A binder for this site has to cover a largely hydrophobic helical surface while accommodating scattered charges and a neighbouring acidic loop. The target is a transcription factor NusA N-terminal domain-containing protein from an Actinomycetota bacterium.

Target sequence: MKLGSDIKQAIESLALDKGVDVDSMYEALVSAFRSAYMRIPGAAEEARVTLDPDSGEITVYAQELDVDGNVIKEWEPDISDSDLEE

Starting minibinder, 92 residues: NSSDSSSPLELLISAFAAASRAAAKIVLRNGGRKLSKDEKIELIKDIFDDFRDIFEDLITKFEDDEDERERLIRQLEREFREQMKEVRKLIQ

Backbone model:
Amino acid sequence: MKLGSDIKQAIESLALDKGVDVDSMYEALVSAFRSAYMRIPGAAEEARVTLDPDSGEITVYAQELDVDGNVIKEWEPDISDSDLEE
Amino acid sequence: NSSDSSSPLELLISAFAAASRAAAKIVLRNGGRKLSKDEKIELIKDIFDDFRDIFEDLITKFEDDEDERERLIRQLEREFREQMKEVRKLIQ
């Protein structure tokens, strides 16, 4: 999934205008998309989400943790976004 | 008003509402096929509630003026309501 240029522009403008930490804004977006993923029936119990600030690409990584909380397995779940244009 | 209604924070609110719509549509595509109409509506409401909470917290961090914070939060709620209407059209 890829962020639109408008949101990237808004984040960059706000950072310049108010001196706000860009990482905090991207972290809010990452948290929002992680929350949405975890609501999909059949979603993994844990996940991490990444955002590439240059491309705007958002990627979800499903995770399996051991009893100590270490990531032992990680994979990209099969998430289709192509039908949204239809 | 006039020439600065497109402040960076207002632009961010509009973009977050659009991202929320996109996220809700993806979730419906990938998990909604076997849900009832009521379950789909509840899922969308939960997604928008999560996004709203995150973005209201962000507004509170960066806008010091209480009256402006309330105005921006109301704008966020209005934009979310409009985007949720669009997503609900995908539910039969």

All structures and binding outcomes here are computer predictions, not measurements. Each step swaps binder residues in the parent, meaning the best design so far. Residues belong to the binder unless marked as the target's.

## Step 1

Q: Do L11Y, L43Q and D50N together make an improvement or a regression in predicted binding?

A: A regression, so the parent stays. In the parent, L43 lies against target R39, while D50 forms a salt bridge with that arginine and a hydrogen bond to target S35. L11 only grazes target A10. Neutralising D50 may matter, but the variant cannot be placed reliably.

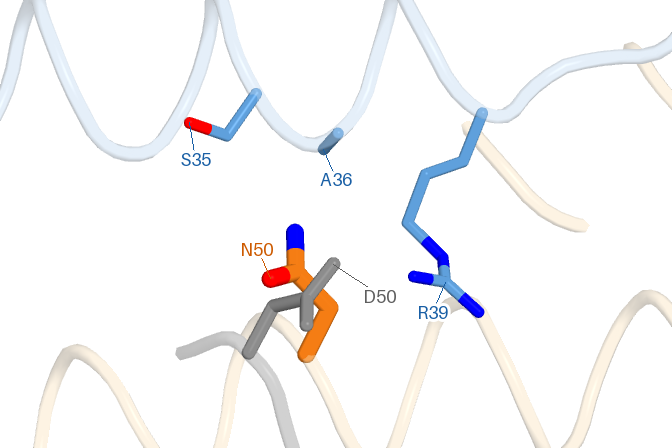
D50N near target S35, A36 and R39, with the old side chain gray, the new one orange and target residues blue. Dashes in these pictures mark polar contacts in a single prediction; some don't hold up in repeat predictions, and the text doesn't count them.

## Step 2

Q: Is modelled binding worse or better with D50N and I54F?

A: Far worse, and both swaps are dropped. I54, on helix 2, sits against target A28, S31 and A32. A rigid ring might crowd this patch and compound the lost charge at position 50, though the new arrangement is uncertain.

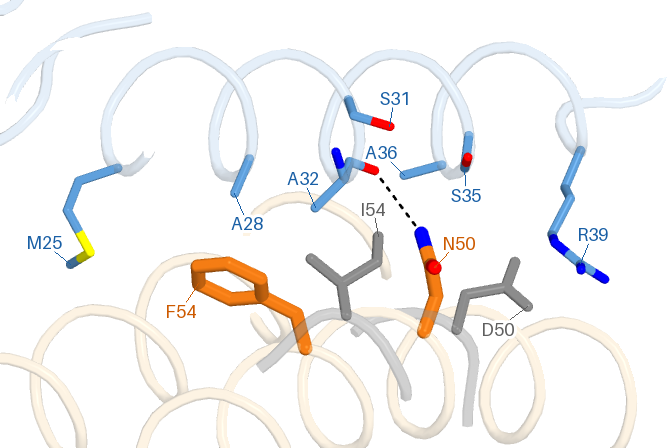
I54F and D50N beside target A28, S31, A32, S35 and R39.

## Step 3

Q: F16Y, A23E and I26M: predicted gain, loss or wash?

A: Loss, so the parent stands. Along helix 1, F16 meets target L29, A23 meets target F33, and I26 meets target M1 and D81. No dependable pose emerges, but putting glutamate against an aromatic face is a plausible cost.

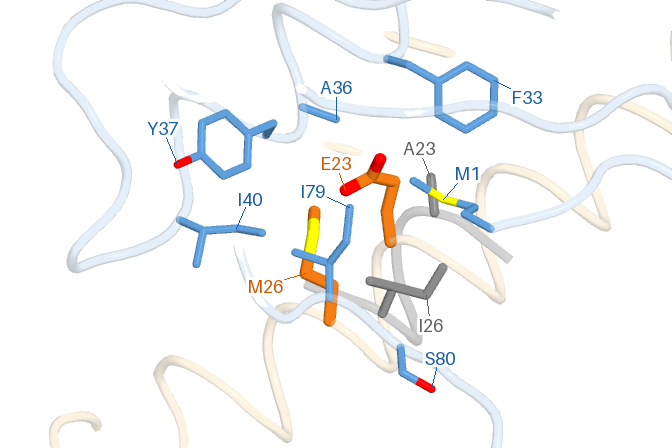
I26M and A23E near target M1, F33, Y37 and I79.

## Step 4

Q: What are A15M and D46Y expected to do to the interaction?

A: They loosen it and are discarded. The small A15 fits against target I7, and D46 pairs with target R39. Crowding or lost charge could be responsible, and without a trustworthy structure the two cannot be separated.

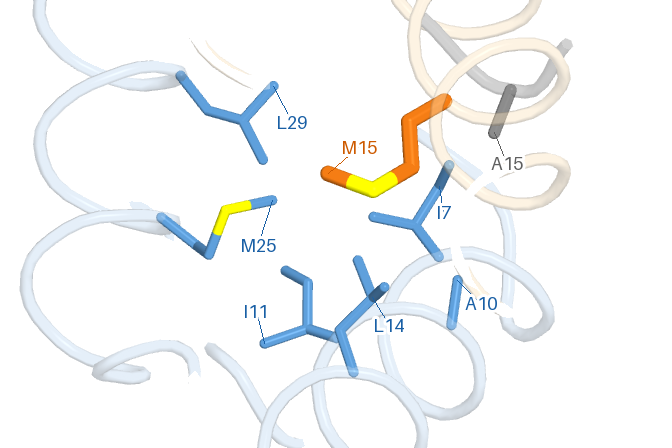
A15M among target I7, A10, I11 and L14.

## Step 5

Q: How would you characterise the effect of A19V, K25D and D46S?

A: Neutral: predicted binding is about the same, and the parent stays. V19 reaches target I7, D25 gives up the contact with target L84, and S46 hydrogen-bonds to target R39 in place of the salt bridge. The binder shifts, gaining contacts early in helix 1 and losing others further along, which may balance out.

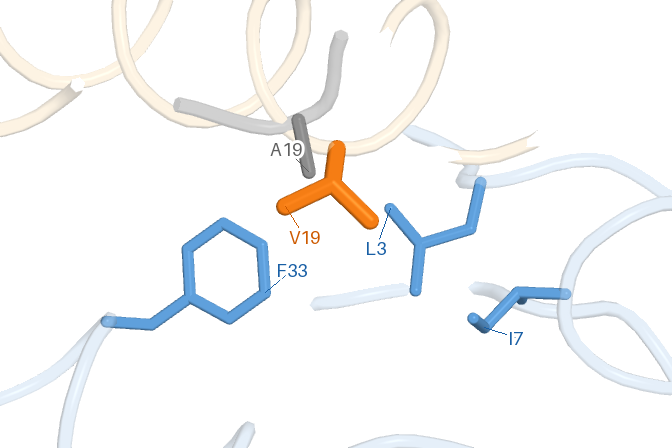
A19V beside target L3, I7 and F33.

## Step 6

Q: Is the I26G, R29M and D50S variant a predicted improvement or a regression?

A: A large regression, and it is set aside. The parent uses these positions to touch target M1, D81, L84, S35 and R39. The variant's placement is unclear, but glycine removes a packing side chain and may weaken the helix, while serine cannot keep the salt bridge.

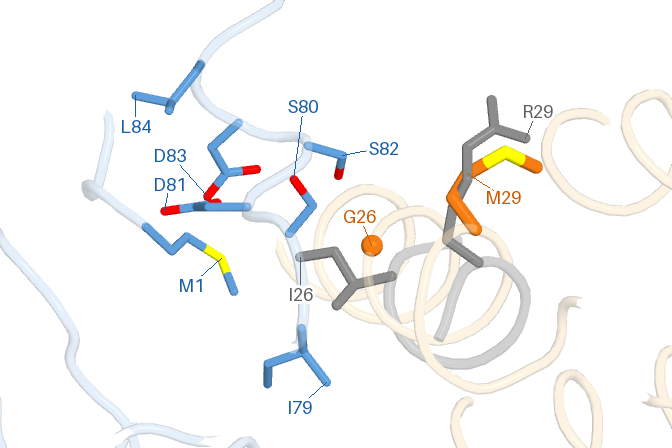
I26G and R29M near target M1, D81 and L84.

## Step 7

Q: Is computed binding worse or better with V27F and F51L?

A: Far worse, so neither is kept. V27 rests on target A36 and I40, and F51 on target A32 and A36. Phenylalanine may be too large for position 27, although there is no reliable pose to confirm it.

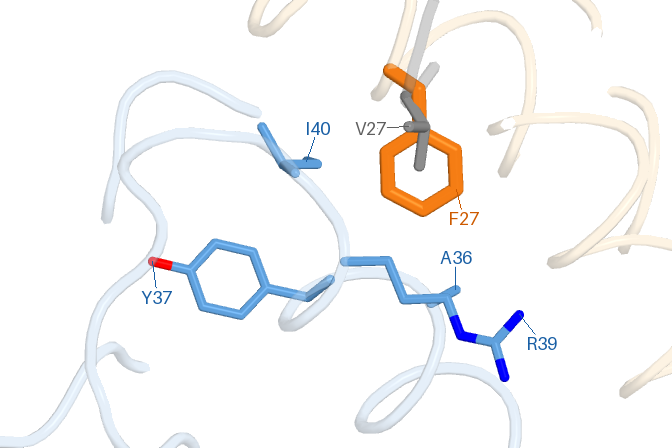
V27F beside target A36, Y37, R39 and I40.

## Step 8

Q: L12Q, F16E and I47K: gain, loss or wash?

A: A large predicted loss, leaving the parent in place. L12 covers target A10 and I11, F16 touches target L29, and I47 skims target R39. The new contacts are unresolved, but making all three polar or charged probably sacrifices hydrophobic burial.

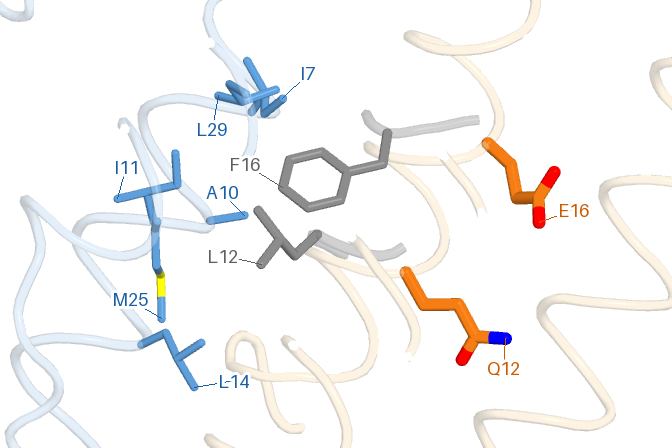
L12Q and F16E, laid onto the parent's pose, near target A10, I11 and L29.

## Step 9

Q: What does F51D do to the modelled interaction?

A: Nothing notable; the interaction holds and the parent stays. Aspartate keeps the contact with target A32 but loses target A36. Further along helix 2, F55 gains target A28, while L58 and K61 reach target S24, possibly compensating for the missing ring.

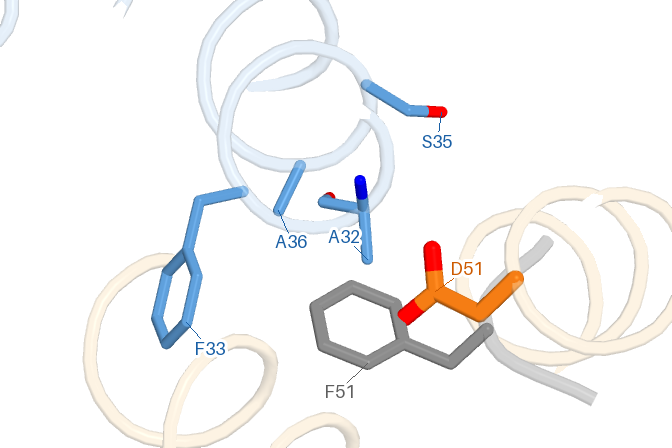
F51D beside target A32, F33, S35 and A36.

## Step 10

Q: How would you describe the effect of V27I and F51E?

A: Unfavourable: predicted binding suffers, and the pair is dropped. Both original residues touch target A36, and their replacements cannot be located with confidence. Since position 51 tolerates aspartate, charge alone seems an unlikely explanation. Glutamate's extra length or added bulk at position 27 may matter more.

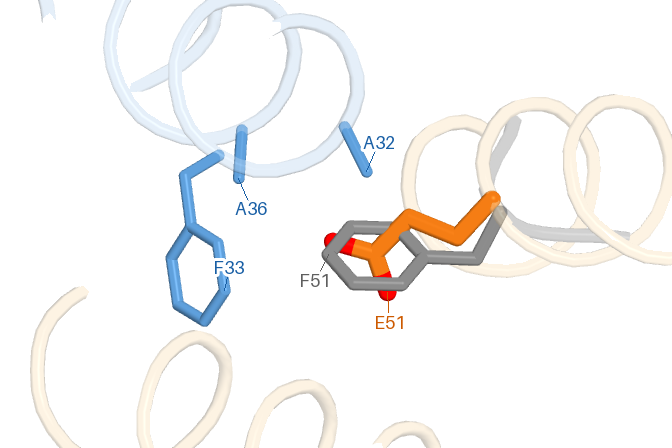
F51E near target A32, F33 and A36.

## Step 11

Q: Do P8M, A15V and R29E bring an improvement or a regression?

A: A large regression in predicted binding, so the parent remains. P8 contacts target S13 and L14, A15 target I7, and R29 target L84. With no settled pose, the causes are guesses: valine suits helices less well than alanine, and glutamate could be repelled by the target's acidic loop.

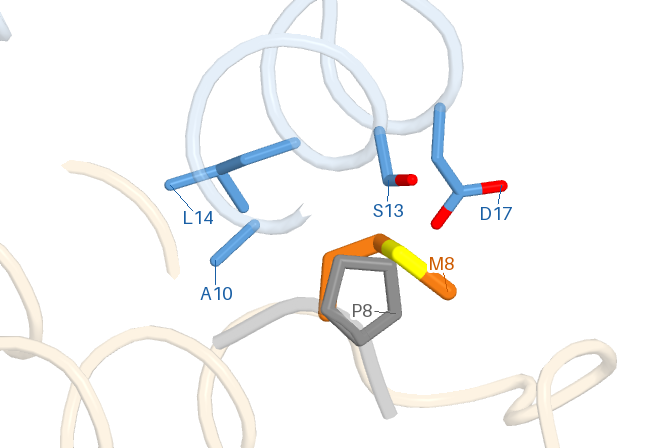
P8M beside target A10, S13, L14 and D17.

## Step 12

Q: Is binding expected to be worse or better with L12R, A23Q and F62M?

A: Far worse, and none carries forward. All three alter hydrophobic contacts: L12 with target A10 and I11, A23 with target F33, and F62 with target V20 and M25. The resulting geometry is uncertain, but as in step 8, polar groups may be unwelcome on this surface.

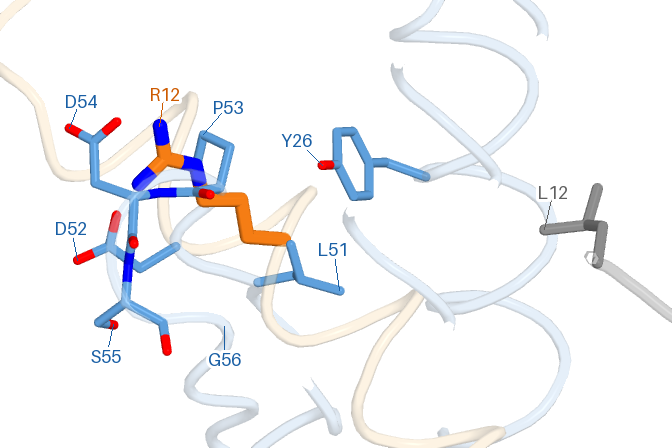
L12R, laid onto the parent's pose, with target Y26, L51, D52 and D54.

## Step 13

Q: K25I: predicted gain, loss or wash?

A: Wash, and the parent keeps its lysine. K25 leans on target L84, whereas isoleucine finds no lasting partner. That contact therefore seems to contribute little.

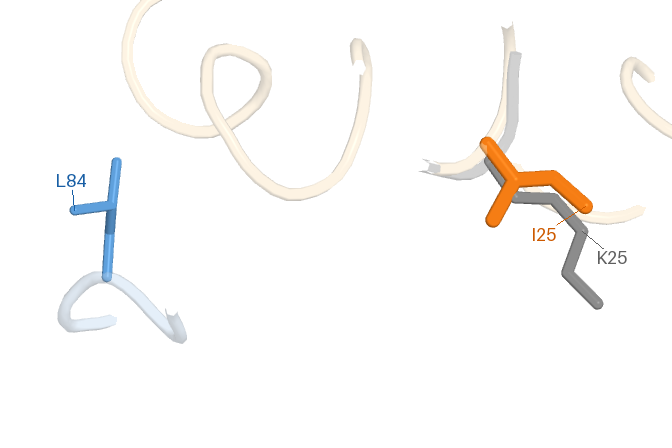
K25I with target L84.

## Step 14

Q: What do A22Y and R29Y do to the interaction?

A: They are predicted to loosen it and are not kept. A22 has no consistent target contact in the parent, and R29 lies on target L84. The variant lacks a reliable pose, and the old contacts do not explain the result.

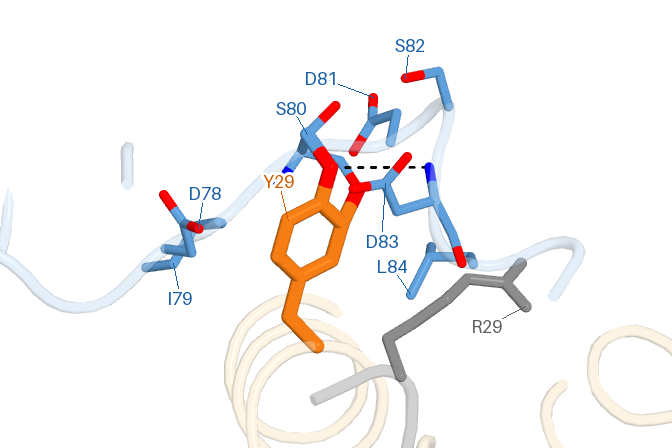
R29Y along the target loop from D78 to L84.

## Step 15

Q: How would you characterise the effect of N30T?

A: Unfavourable: computed binding suffers, so the parent stays. N30 touches target I40 and I79 and hydrogen-bonds to the backbone of target S80. The shorter, branched threonine may not reach these partners, though its placement is unresolved.

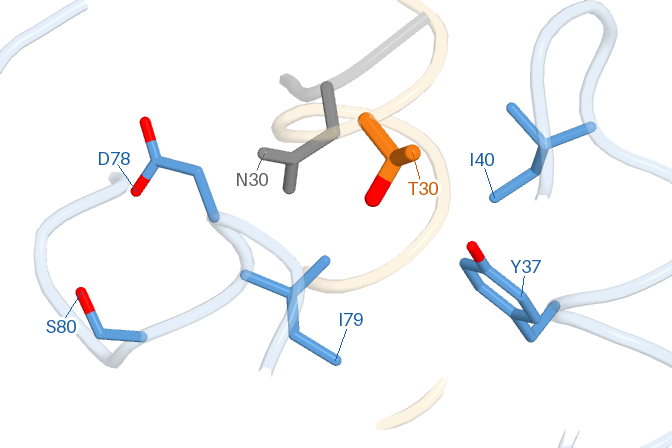
N30T near target Y37, I40, I79 and S80.

## Step 16

Q: Is N30Y an improvement or a regression over the parent?

A: A large improvement in predicted binding, and it becomes the parent. Tyrosine gives up the hydrogen bond to target S80 and nestles among target Y37, V60, P77 and I79. Filling this hydrophobic pocket, which threonine is probably too small to do, appears to outweigh the lost bond.

The binder also shifts. L12 gains target L14 and I26 gains target F33, while D50 loses its hydrogen bond to target S35.

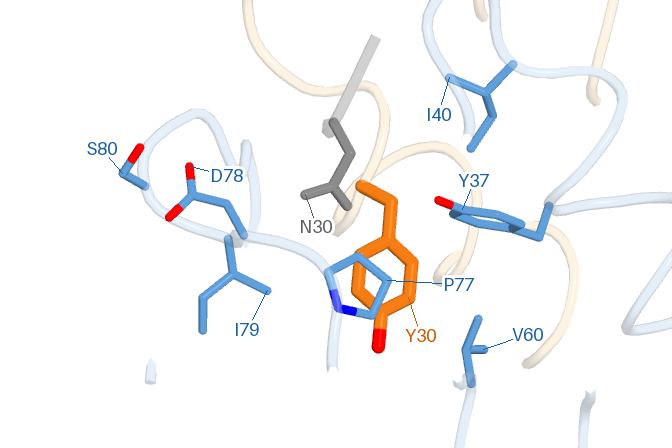
N30Y among target Y37, V60, P77 and I79.

## Step 17

Q: Is modelled binding worse or better with F16L and A18E?

A: Better, and both join Y30 in the parent. Before and after, position 16 only brushes target L29 and position 18 target L3, so local contacts do not explain the gain. It may come from the binder's loop, where G32 and R33 now hydrogen-bond to the backbone of target D81 and S82, respectively.

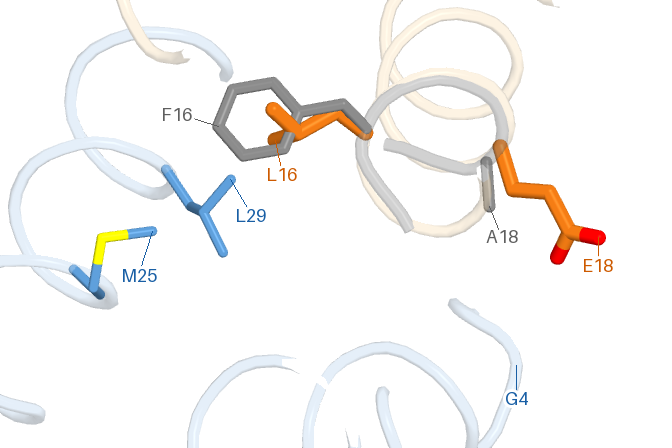
F16L and A18E near target G4, M25 and L29.

## Step 18

Q: I26L, K34R and S36N: gain, loss or wash?

A: A predicted gain, and all three are kept. L26 retains target Y37 and trades target F33 for target V60, while A22 picks up target F33. R34 preserves the salt bridge to target D81 and adds a hydrogen bond to the backbone of target P41. Position 36 makes no stable contact either way. The first two swaps look the likelier contributors, but neither is tested alone.

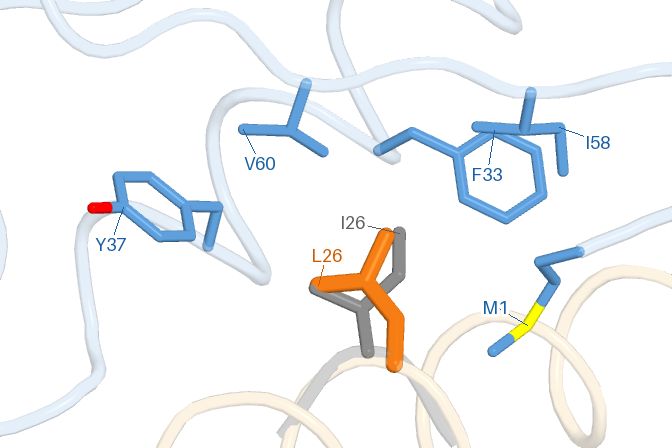
I26L among target F33, Y37, I58 and V60.

## What the target wants

The best design comes from step 18. It carries F16L, A18E, I26L, N30Y, K34R and S36N, and is predicted to bind far better than the start.

Final sequence: NSSDSSSPLELLISALAEASRAAAKLVLRYGGRRLNKDEKIELIKDIFDDFRDIFEDLITKFEDDEDERERLIRQLEREFREQMKEVRKLIQ

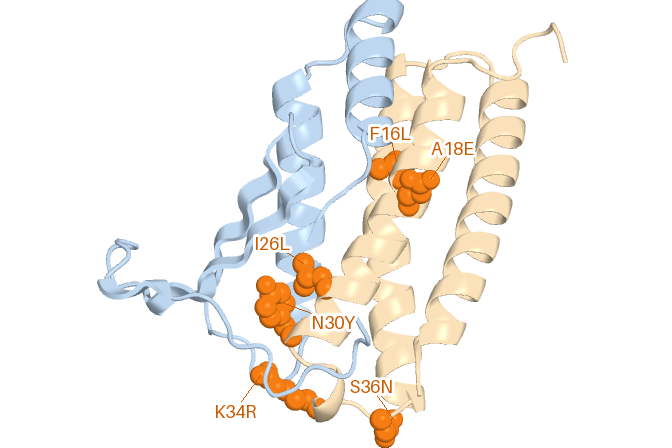
The final complex, with the target pale blue, the binder pale orange and side chains that differ from the start as orange spheres.

Above all, the predictions favour tyrosine at binder position 30, against target Y37, V60, P77 and I79. This is the only gain traced to a single swap. Leucine at 26 shares that pocket. Across the target's helices, the favoured design keeps hydrophobic side chains at 12, 54 and 62 and compact ones at 15, 23 and 27.

Charges pair up around this core: D46 and D50 with target R39, and R29, R34 and K40 with target E86, D81 and D83, respectively. Backbone hydrogen bonds further tie the binder's loop to the target's acidic loop. Positions 25 and 51 tolerate at least some change, as does 46.

The predictions argue against threonine at 30. They also suggest avoiding polar residues at 12 and 23, extra bulk at 15, 27 and 54, and removal of the charge at 29 or 50, although these cautions all come from swaps made in combination.